Client: The target is the UPF0102 protein Rsph17029_0461 from Cereibacter sphaeroides: MSGEVSYYAGQTAEEAVARIYDRSGRPVAARRWRGVSGEIDLIAREGAEVIFIEVKKSKSHAAAAARLSRRQMDRIYGAASEFLAGEPRGQLTASRFDVALVDALGRVEIIENAFAA

The starting nanobody is: EVQLLESGGGEVQPGGSLRLSCAASGFTFSTYSMSWYRQAPGKQREWVSVIFRSGSILYAESVKGRFTISRDNAKNTLYLQMSSLRAEDTAVYYCAKRRPPGDTGEFYGVDYWGQGTLVTVKP

Predicted structure:
């Protein structure tokens, strides 16, 4: 039996991913954070580092990854900069962009630092 | 203890090729997803490619079509074949072992990093 994470009834892909970050010492600071440039699915913290998380769900992890576009990445970069403007160190705040891929069985794969600005 | 030892880096002209190897020990290699990351001077470490334990492969858009990830489970070795190299590919390349999906609450990303191998593509 593989060590799959199954979906709980009524749970969204975002909720499943948020719980993984929370339980691993990366508390979620915001969900569906909206800036002028776009929306960020989840924002978590690991120490002083801010983690911007895009959640993609599809029938497979490969199919989920294919749904991330350059235009979407550009909007995420803009929204992240807006969020960081509110941080004590502003744009100097350590940050990264993760992608969480969720398949049809609710199995989560996280690609840390999946894209850079 | 987990060990990941990268090799095969070096200096190359634009358009050239290199093959990176990562010798893995201290875990059952065939049961883990593996990945390559890279870090250019002054930049954050960024994802390059992953080969999942299922056999599925993904590439960062910047390397798709030019890089090929593969593994040899009999030799406990991960590979990255790099071709059509460009100056922007200059970086330290890291082999990374990924944590498998587990029960609820486990993180499903990288849990061990190698020490890296330098690839320099001349301008």
């Amino acid at each position: 039996m593989s060590g799959e994470v199954s979906y709980y009834a009524g749970q969204t892909a975002e909720e499943a991913v948020a719980r993984i970050y929370d339980r691993s010492g990366r508390p979620v600071a915001a969900r569906r954070w909206r800036g002028v440039s776009g929306e960020i699915d989840l924002i978590a913290r690991e120490g002083a580092e801010v983690i911007f998380i895009e959640v993609k769900k599809s029938k497979s992890h490969a199919a989920a990854a294919a749904r991330l576009s350059r235009r979407q990445m550009d909007r995420i970069y803009g929204a992240a900069s807006e969020f960081l403007a509110g941080e004590p160190r502003g744009q100097l705040t350590a940050s990264r962009f993760d992608v969480a891929l969720v398949d049809a069985l609710g199995r989560v794969e996280i690609i840390e630092n999946a894209f850079a600005a | 203890e987990v060990q990941l030892l990268e090799s095969g880096g070096g200096e190359v002209q634009p358009g050239g090729s290199l093959r990176l190897s990562c010798a893995a020990s201290g875990f059952t290699f065939s049961t883990y997803s593996m990945s390559w990351y890279r870090q250019a001077p002054g930049k954050q470490r960024e994802w390059v490619s992953v080969i999942f334990r299922s056999g599925s492969i993904l590439y960062a858009e910047s390397v798709k079509g030019r890089f090929t990830i593969s593994r040899d489970n009999a030799k406990n070795t991960l590979y990255l074949q790099m071709s059509s190299l460009r100056a922007e590919d200059t970086a330290v390349y890291y082999c990374a072992k990924r944590r498998p999906p587990g029960d609820t609450g486990e993180f499903y990303g990288v849990d061990y990093w190698g020490q890296g191998t330098l690839v320099t593509v001349k301008p």

Where do they meet?

Consultant: The binder lies along the target's strand around V108 to I111, the following loop and the neighbouring helices. In its CDR3, R98 forms a salt bridge with target E109, Y108 pairs backbones with target I110, and F107 rests against target Y21 and S24. CDR2 places F52 on target E109, while framework Y37 and W47 meet the loop. Numbering is sequential along each chain, with no antibody scheme. All structures and binding effects here are computed, and none is an experimental measurement.

Client: What happens with G105Y and F107M in CDR3?

Consultant: The pair is predicted to bind far worse, so the start remains the running best. G105 grazes target R23 and S24, while the F107 ring lies against target Y21, S24, R26, I110 and E112. The variant has no reliable placement. Added bulk or the lost ring could be responsible, but this step cannot separate them.

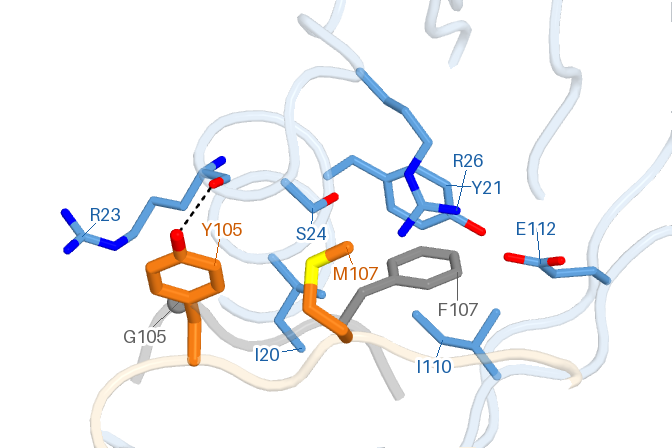
G105Y and F107M near target Y21, R23 and S24, with old side chains gray, new ones orange and target residues blue. The close-ups each come from a single predicted structure, whose polar contacts are dashed; a bond that most other predictions lack is treated as absent in the text.

Client: And I57T with L58A in CDR2?

Consultant: This design is predicted to bind better and becomes the running best. I57 has no lasting contact, and T57 just brushes target A62. L58 rests on target A62 and A65, whereas A58 only skims the latter. Meanwhile, binder F52 gains target A62 and L101, and binder E61 reaches target M73. Smaller side chains may let the surrounding surface settle closer.

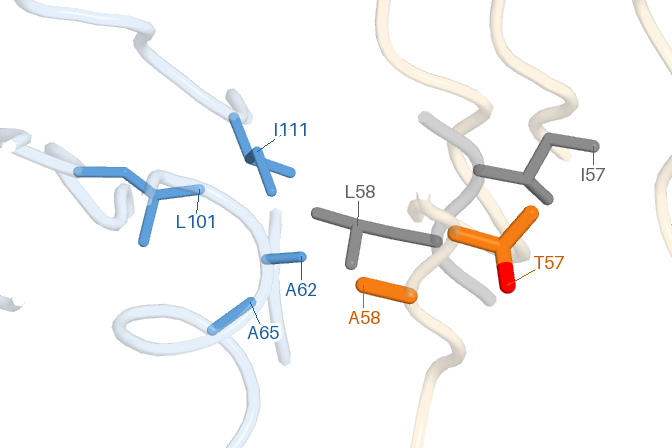
I57T and L58A with target A62, A65, L101 and I111.

Client: What does F107Q do alone?

Consultant: Predicted binding is about the same, and F107 stays. Glutamine keeps none of the ring's steady contacts, and target E112 loses its packing with binder Y37 and its hydrogen bond with binder V110. The contacts do not explain why this costs so little.

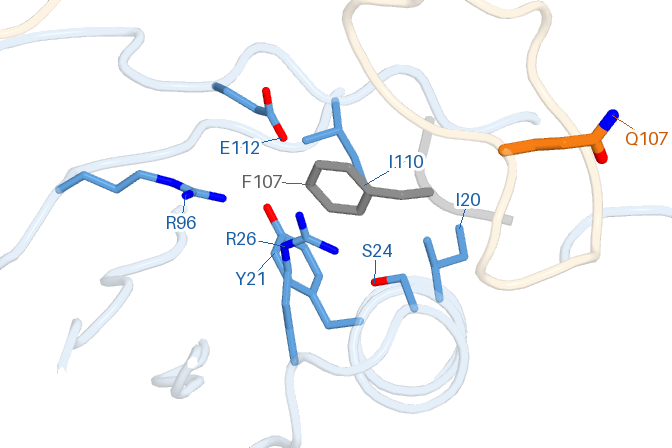
F107Q with target Y21, S24, R26, I110 and E112.

Client: How about F52N with Y108R?

Consultant: That variant is predicted to bind far worse and is dropped. In the running best, F52 covers target H61, A62, L101 and E109, and Y108 lies on target I20 and V108. With the substitutions, no dependable complex emerges. Polar replacements plausibly suit these partly nonpolar patches poorly, though neither is assessed alone.

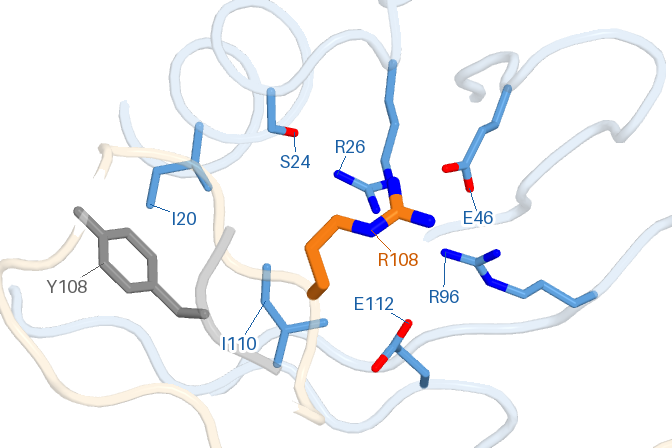
Y108R laid onto the earlier design's pose, with target I20, S24 and I110.

Client: What about F52L with T57V?

Consultant: It is predicted to bind much worse, leaving the running best unchanged. T57 only grazes target A62, whereas F52 spreads across the patch beside it, and the variant cannot be placed with confidence. Leucine is hydrophobic but lacks a flat ring, so shape may matter, although the valine could contribute too.

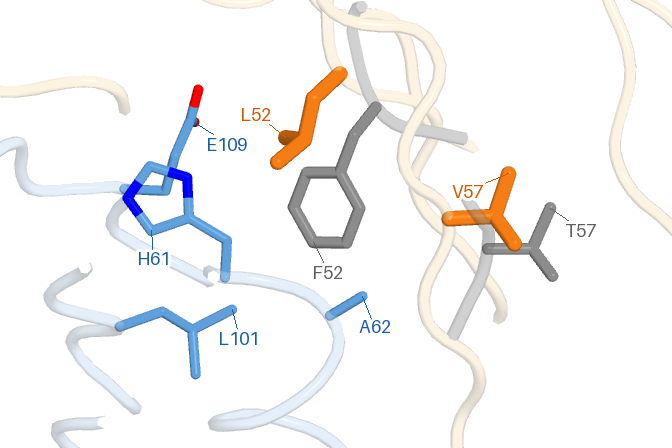
F52L and T57V with target H61, A62, L101 and E109.

Client: And S33H in CDR1 together with R98V?

Consultant: These are set aside, as the design is predicted to bind far worse. Both original residues engage target E109, S33 by a hydrogen bond and R98 by a salt bridge, and R98 also bonds to the backbone of target I110. The new arrangement is uncertain. Valine cannot supply those side-chain bonds, and histidine may crowd serine's space.

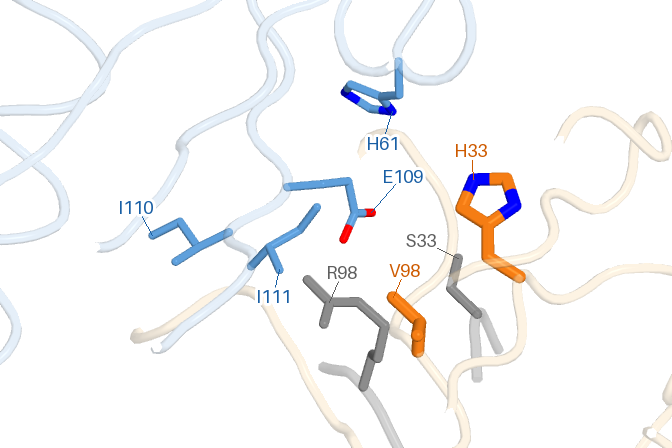
S33H and R98V with target H61, E109 and I110.

Client: What comes of G105F and G109Q in CDR3?

Consultant: The design is predicted to bind worse, so both glycines stay. F105 merely brushes target R23, as glycine does. Q109 presses on target E109 and I110, where G109 only skims target I110 and E112. Binder E61 gains target S69, but the Y37 packing and V110 hydrogen bond to target E112 disappear. Extra bulk beside the strand may shift the binder.

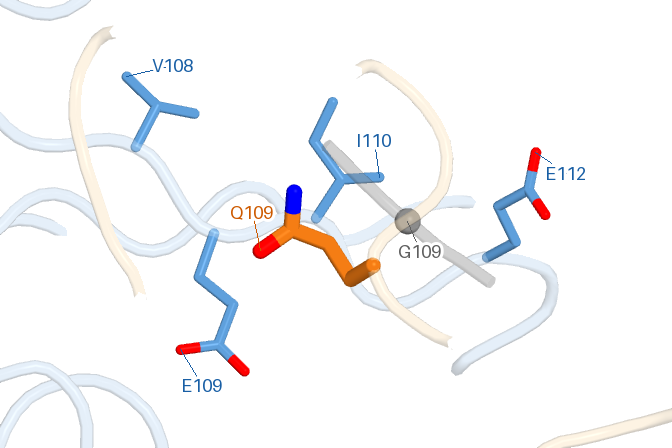
G109Q with target V108, E109, I110 and E112.

Client: How does A58M fare?

Consultant: This single substitution is predicted to bind far worse, and alanine stays. A58 lightly touches target A65, while methionine leaves no trustworthy pose. Together with the earlier gain when leucine is removed, this suggests that the binder sits best with little bulk facing that helix.

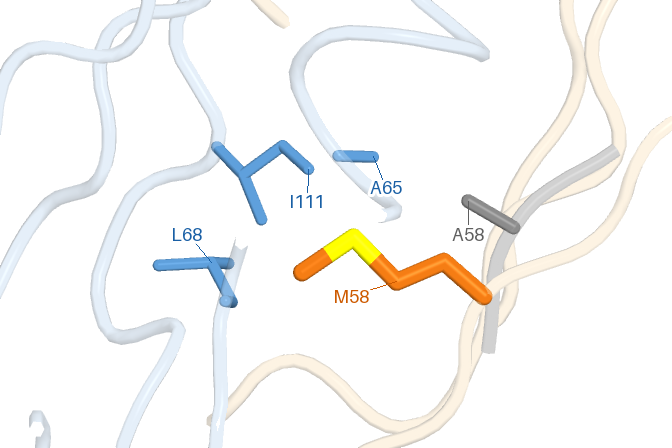
A58M with target A65, L68 and I111.

Client: What about R98A with Y108R?

Consultant: The combination is predicted to bind worse and is not kept. Neither new residue holds a steady contact, so the salt bridge to target E109, their bonds to target I110 and the packing on target I20 and V108 all go. Binder Y37 and E61 also lose packing on target E112 and M73, respectively. A looser hold on the strand is a likely cause, with each substitution's share unknown.

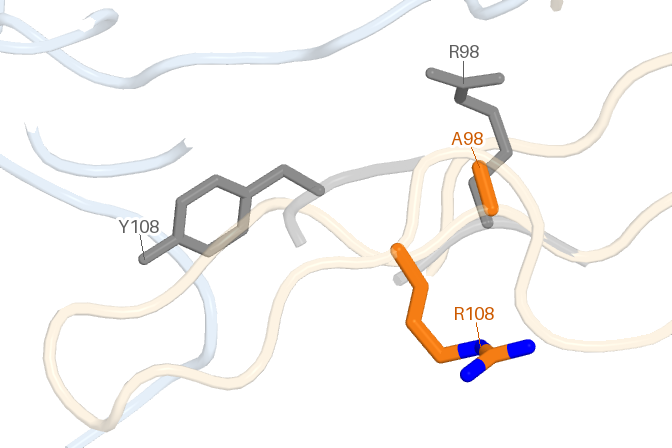
R98A and Y108R, with the old binder laid onto the new pose and no target residue near enough to draw.

Client: And P101D with D103G in CDR3?

Consultant: The result is predicted to bind better and takes over as the running best. P101 rests on target H61 and E109, whereas D101 lies against target R107. D103 grazes target R19, and G103 has no regular partner. An acid beside arginine is chemically reasonable, and both substitutions may free the loop, so neither gets sole credit.

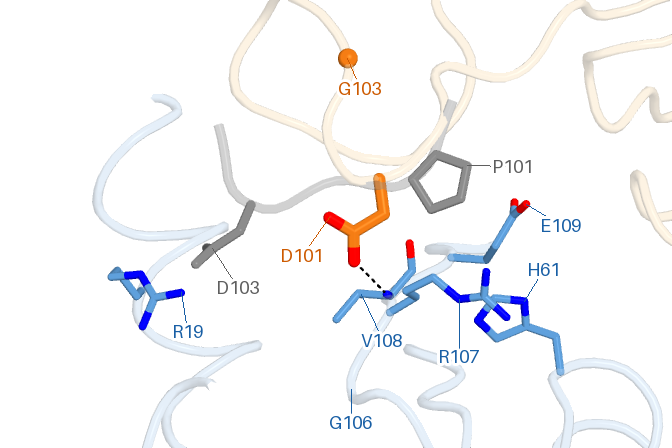
P101D and D103G with target R19, H61, R107 and E109.

Client: What does S54D do in CDR2?

Consultant: With it, the nanobody is predicted to bind better, so it is carried forward. Neither serine nor aspartate touches the target consistently. A longer-range charge effect or a change in loop shape is possible, but the contacts offer no explanation.

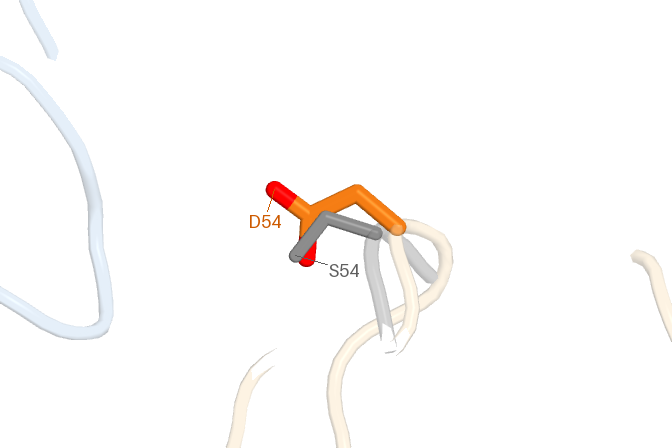
S54D, with no target residue close enough to draw.

Client: How about V50I and F52K?

Consultant: That pair is predicted to bind far worse and is discarded. In CDR2, V50 only brushes target I111, while F52 covers the patch around target A62 and L101. The variant finds no convincing pose. Lysine could in principle pair with target E109, but burying its charge may be costly, and isoleucine may add crowding.

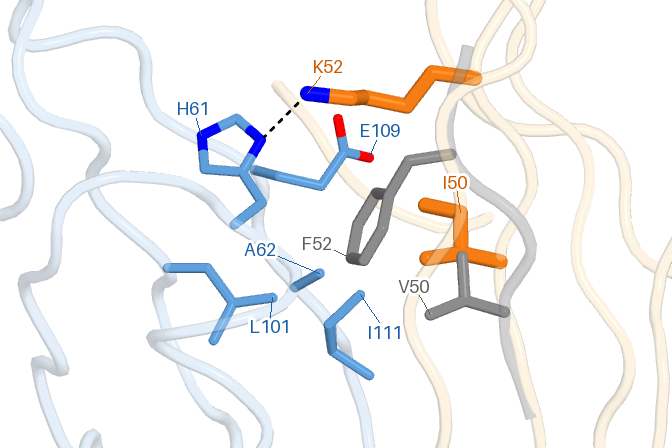
V50I and F52K with target A62, L101, E109 and I111.

Client: And F52I with E106G?

Consultant: This too is predicted to bind much worse, and the running best stands. E106 in CDR3 makes only glancing contact with target I20, and the variant's contacts cannot be assigned reliably. Branched isoleucine may fit the ring's patch badly, though glycine could also unsettle CDR3.

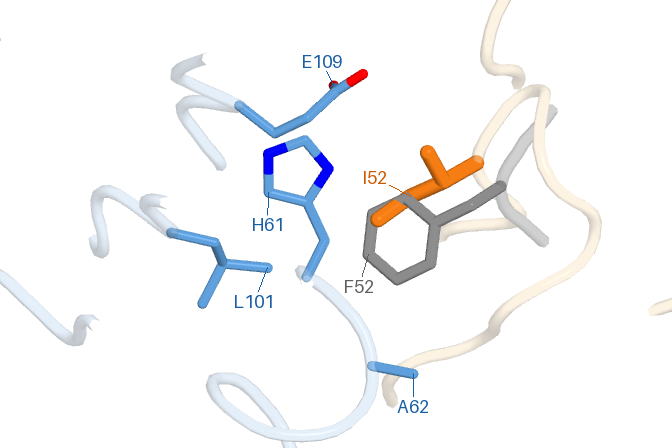
F52I with target H61, A62, L101 and E109.

Client: What follows from F52R with F107I?

Consultant: The variant is predicted to bind far worse, so both phenylalanines stay. Their rings meet separate patches, around target A62 and target Y21, and without them the placement is unresolved. Since glutamine is tolerated at binder position 107, suspicion falls more on F52R, although isoleucine need not behave like glutamine.

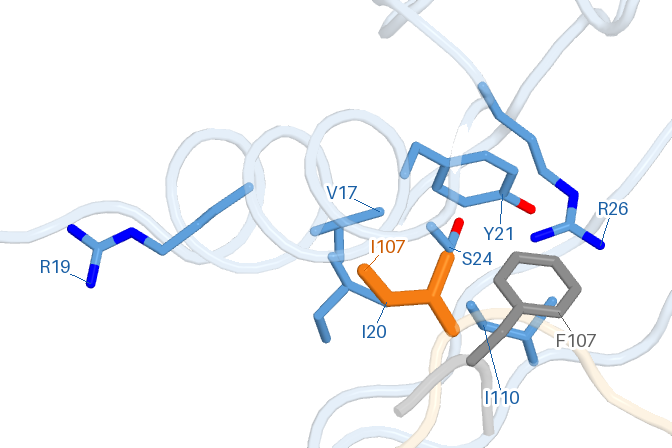
F107I laid onto the earlier design's pose, with target Y21, S24, R26 and I110.

Client: What about S33R alone?

Consultant: It is predicted to bind far worse, and serine stays. Arginine replaces the hydrogen bond to target E109 with a salt bridge, and both packs against and bonds to target H61. Binder E61 and Y108 add packing on target R70 and I110, respectively. However, binder F52 loses target L101 and E109, and binder Y37 stops packing against target E112. The long side chain seems to win its contacts by displacing F52.

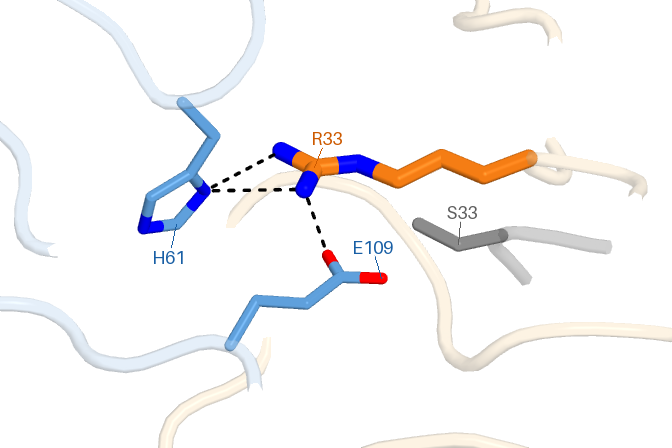
S33R with target H61 and E109.

Client: And R53G with F107L?

Consultant: Together they are predicted to bind much worse, and neither is kept. Position 53 in CDR2 has no stable contact before or after. L107 gives up the ring's contacts, and hydrogen bonds vanish between binder S33 and target E109 and between binder V110 and target E112. Because F107Q sheds the same ring contacts harmlessly, an effect of glycine on CDR2 shape is worth considering.

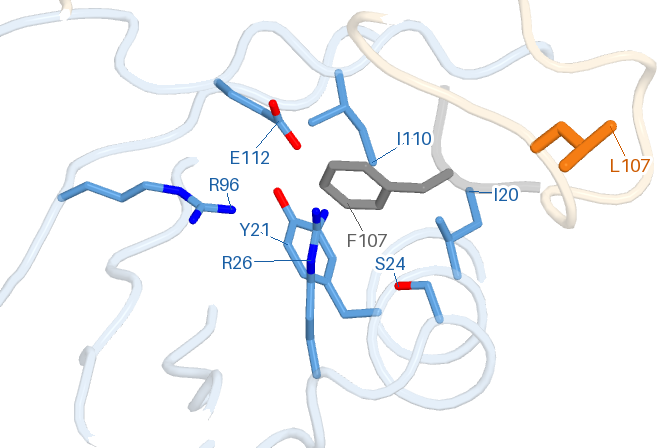
F107L with target Y21, S24, R26, I110 and E112.

Client: How does T57F turn out?

Consultant: Predicted binding is essentially unchanged, so the running best keeps threonine. Either side chain only skims target A62. This position appears to have room for bulk but gains nothing from it.

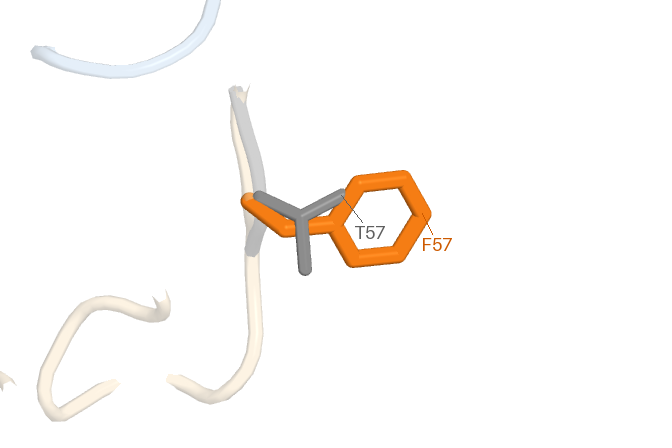
T57F, with no target residue within drawing range.

Client: What about the reversions D54S and D101P?

Consultant: The reverted design is predicted to bind worse, so both aspartates stay. Position 54 still lacks a steady partner. In the running best, D101 lies against target R107 and bonds to the backbone of target V108, while proline returns to target H61 and E109. Undoing S54D could account for the decline, so proline's own cost is unclear.

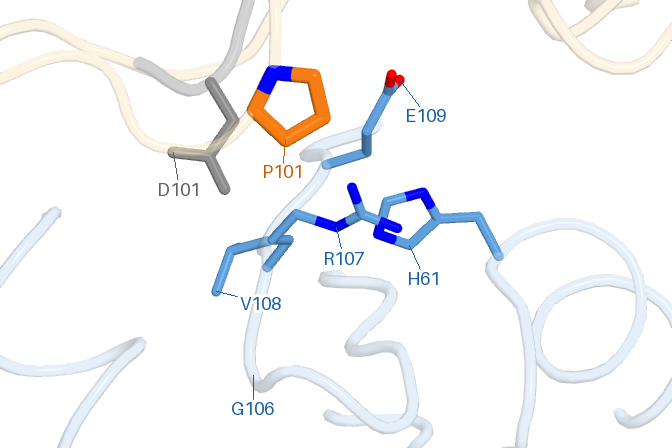
D101P with target H61, R107, V108 and E109.

Client: And F52L with F107L?

Consultant: The double leucine design is predicted to bind far worse and is not carried forward. It removes the rings lying on the target's A62 and Y21 patches, and no credible pose remains. This echoes the earlier F52L result, again without isolating that substitution.

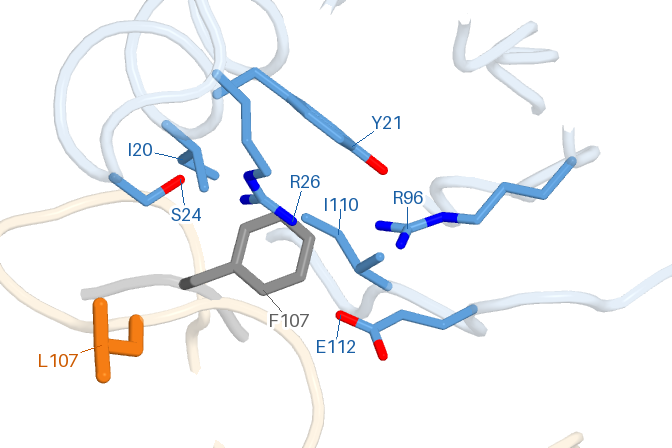
F107L with target I20, Y21, S24, R26 and I110.

Client: Which design is best overall?

Consultant: The one carrying S54D, I57T, L58A, P101D and D103G. It is predicted to bind far better than the start, with a confidently modelled interface.

Its sequence is: EVQLLESGGGEVQPGGSLRLSCAASGFTFSTYSMSWYRQAPGKQREWVSVIFRDGSTAYAESVKGRFTISRDNAKNTLYLQMSSLRAEDTAVYYCAKRRPDGGTGEFYGVDYWGQGTLVTVKP

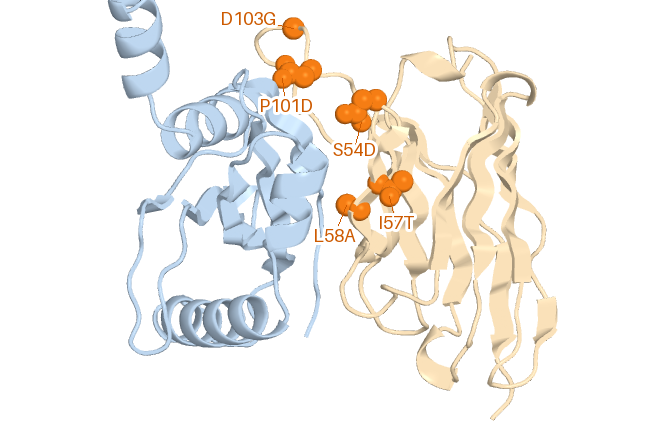
The whole final complex, with the target pale blue, the binder pale orange and side chains that differ from the start as orange spheres.

Client: What does this target want from a binder?

Consultant: The predictions favor a close fit along the target's strand and following loop. Target E109 is met by a small hydrogen-bonding S33 and a positive R98. Aromatic Y108 covers target I20 and V108 while pairing backbones with target I110. Binder Y37, W47 and V110 hold the loop, and Q44 bonds to the backbone of target S95, though these positions are never varied.

They also favor phenylalanine at binder position 52, against target H61, A62, L101 and E109. Every design replacing it is predicted to bind far worse, although each carries a second substitution. Alanine is preferred at 58 and aspartate at 54, while D101 and G103 are favored as a pair. Position 57 accepts a ring, and 107 tolerates glutamine despite phenylalanine's broad contact.

The predictions argue against long side chains at binder positions 33 and 58, enlarging G105 and G109 together, and giving up R98 and Y108 together. They favor preserving the existing fit over adding contacts that disturb it.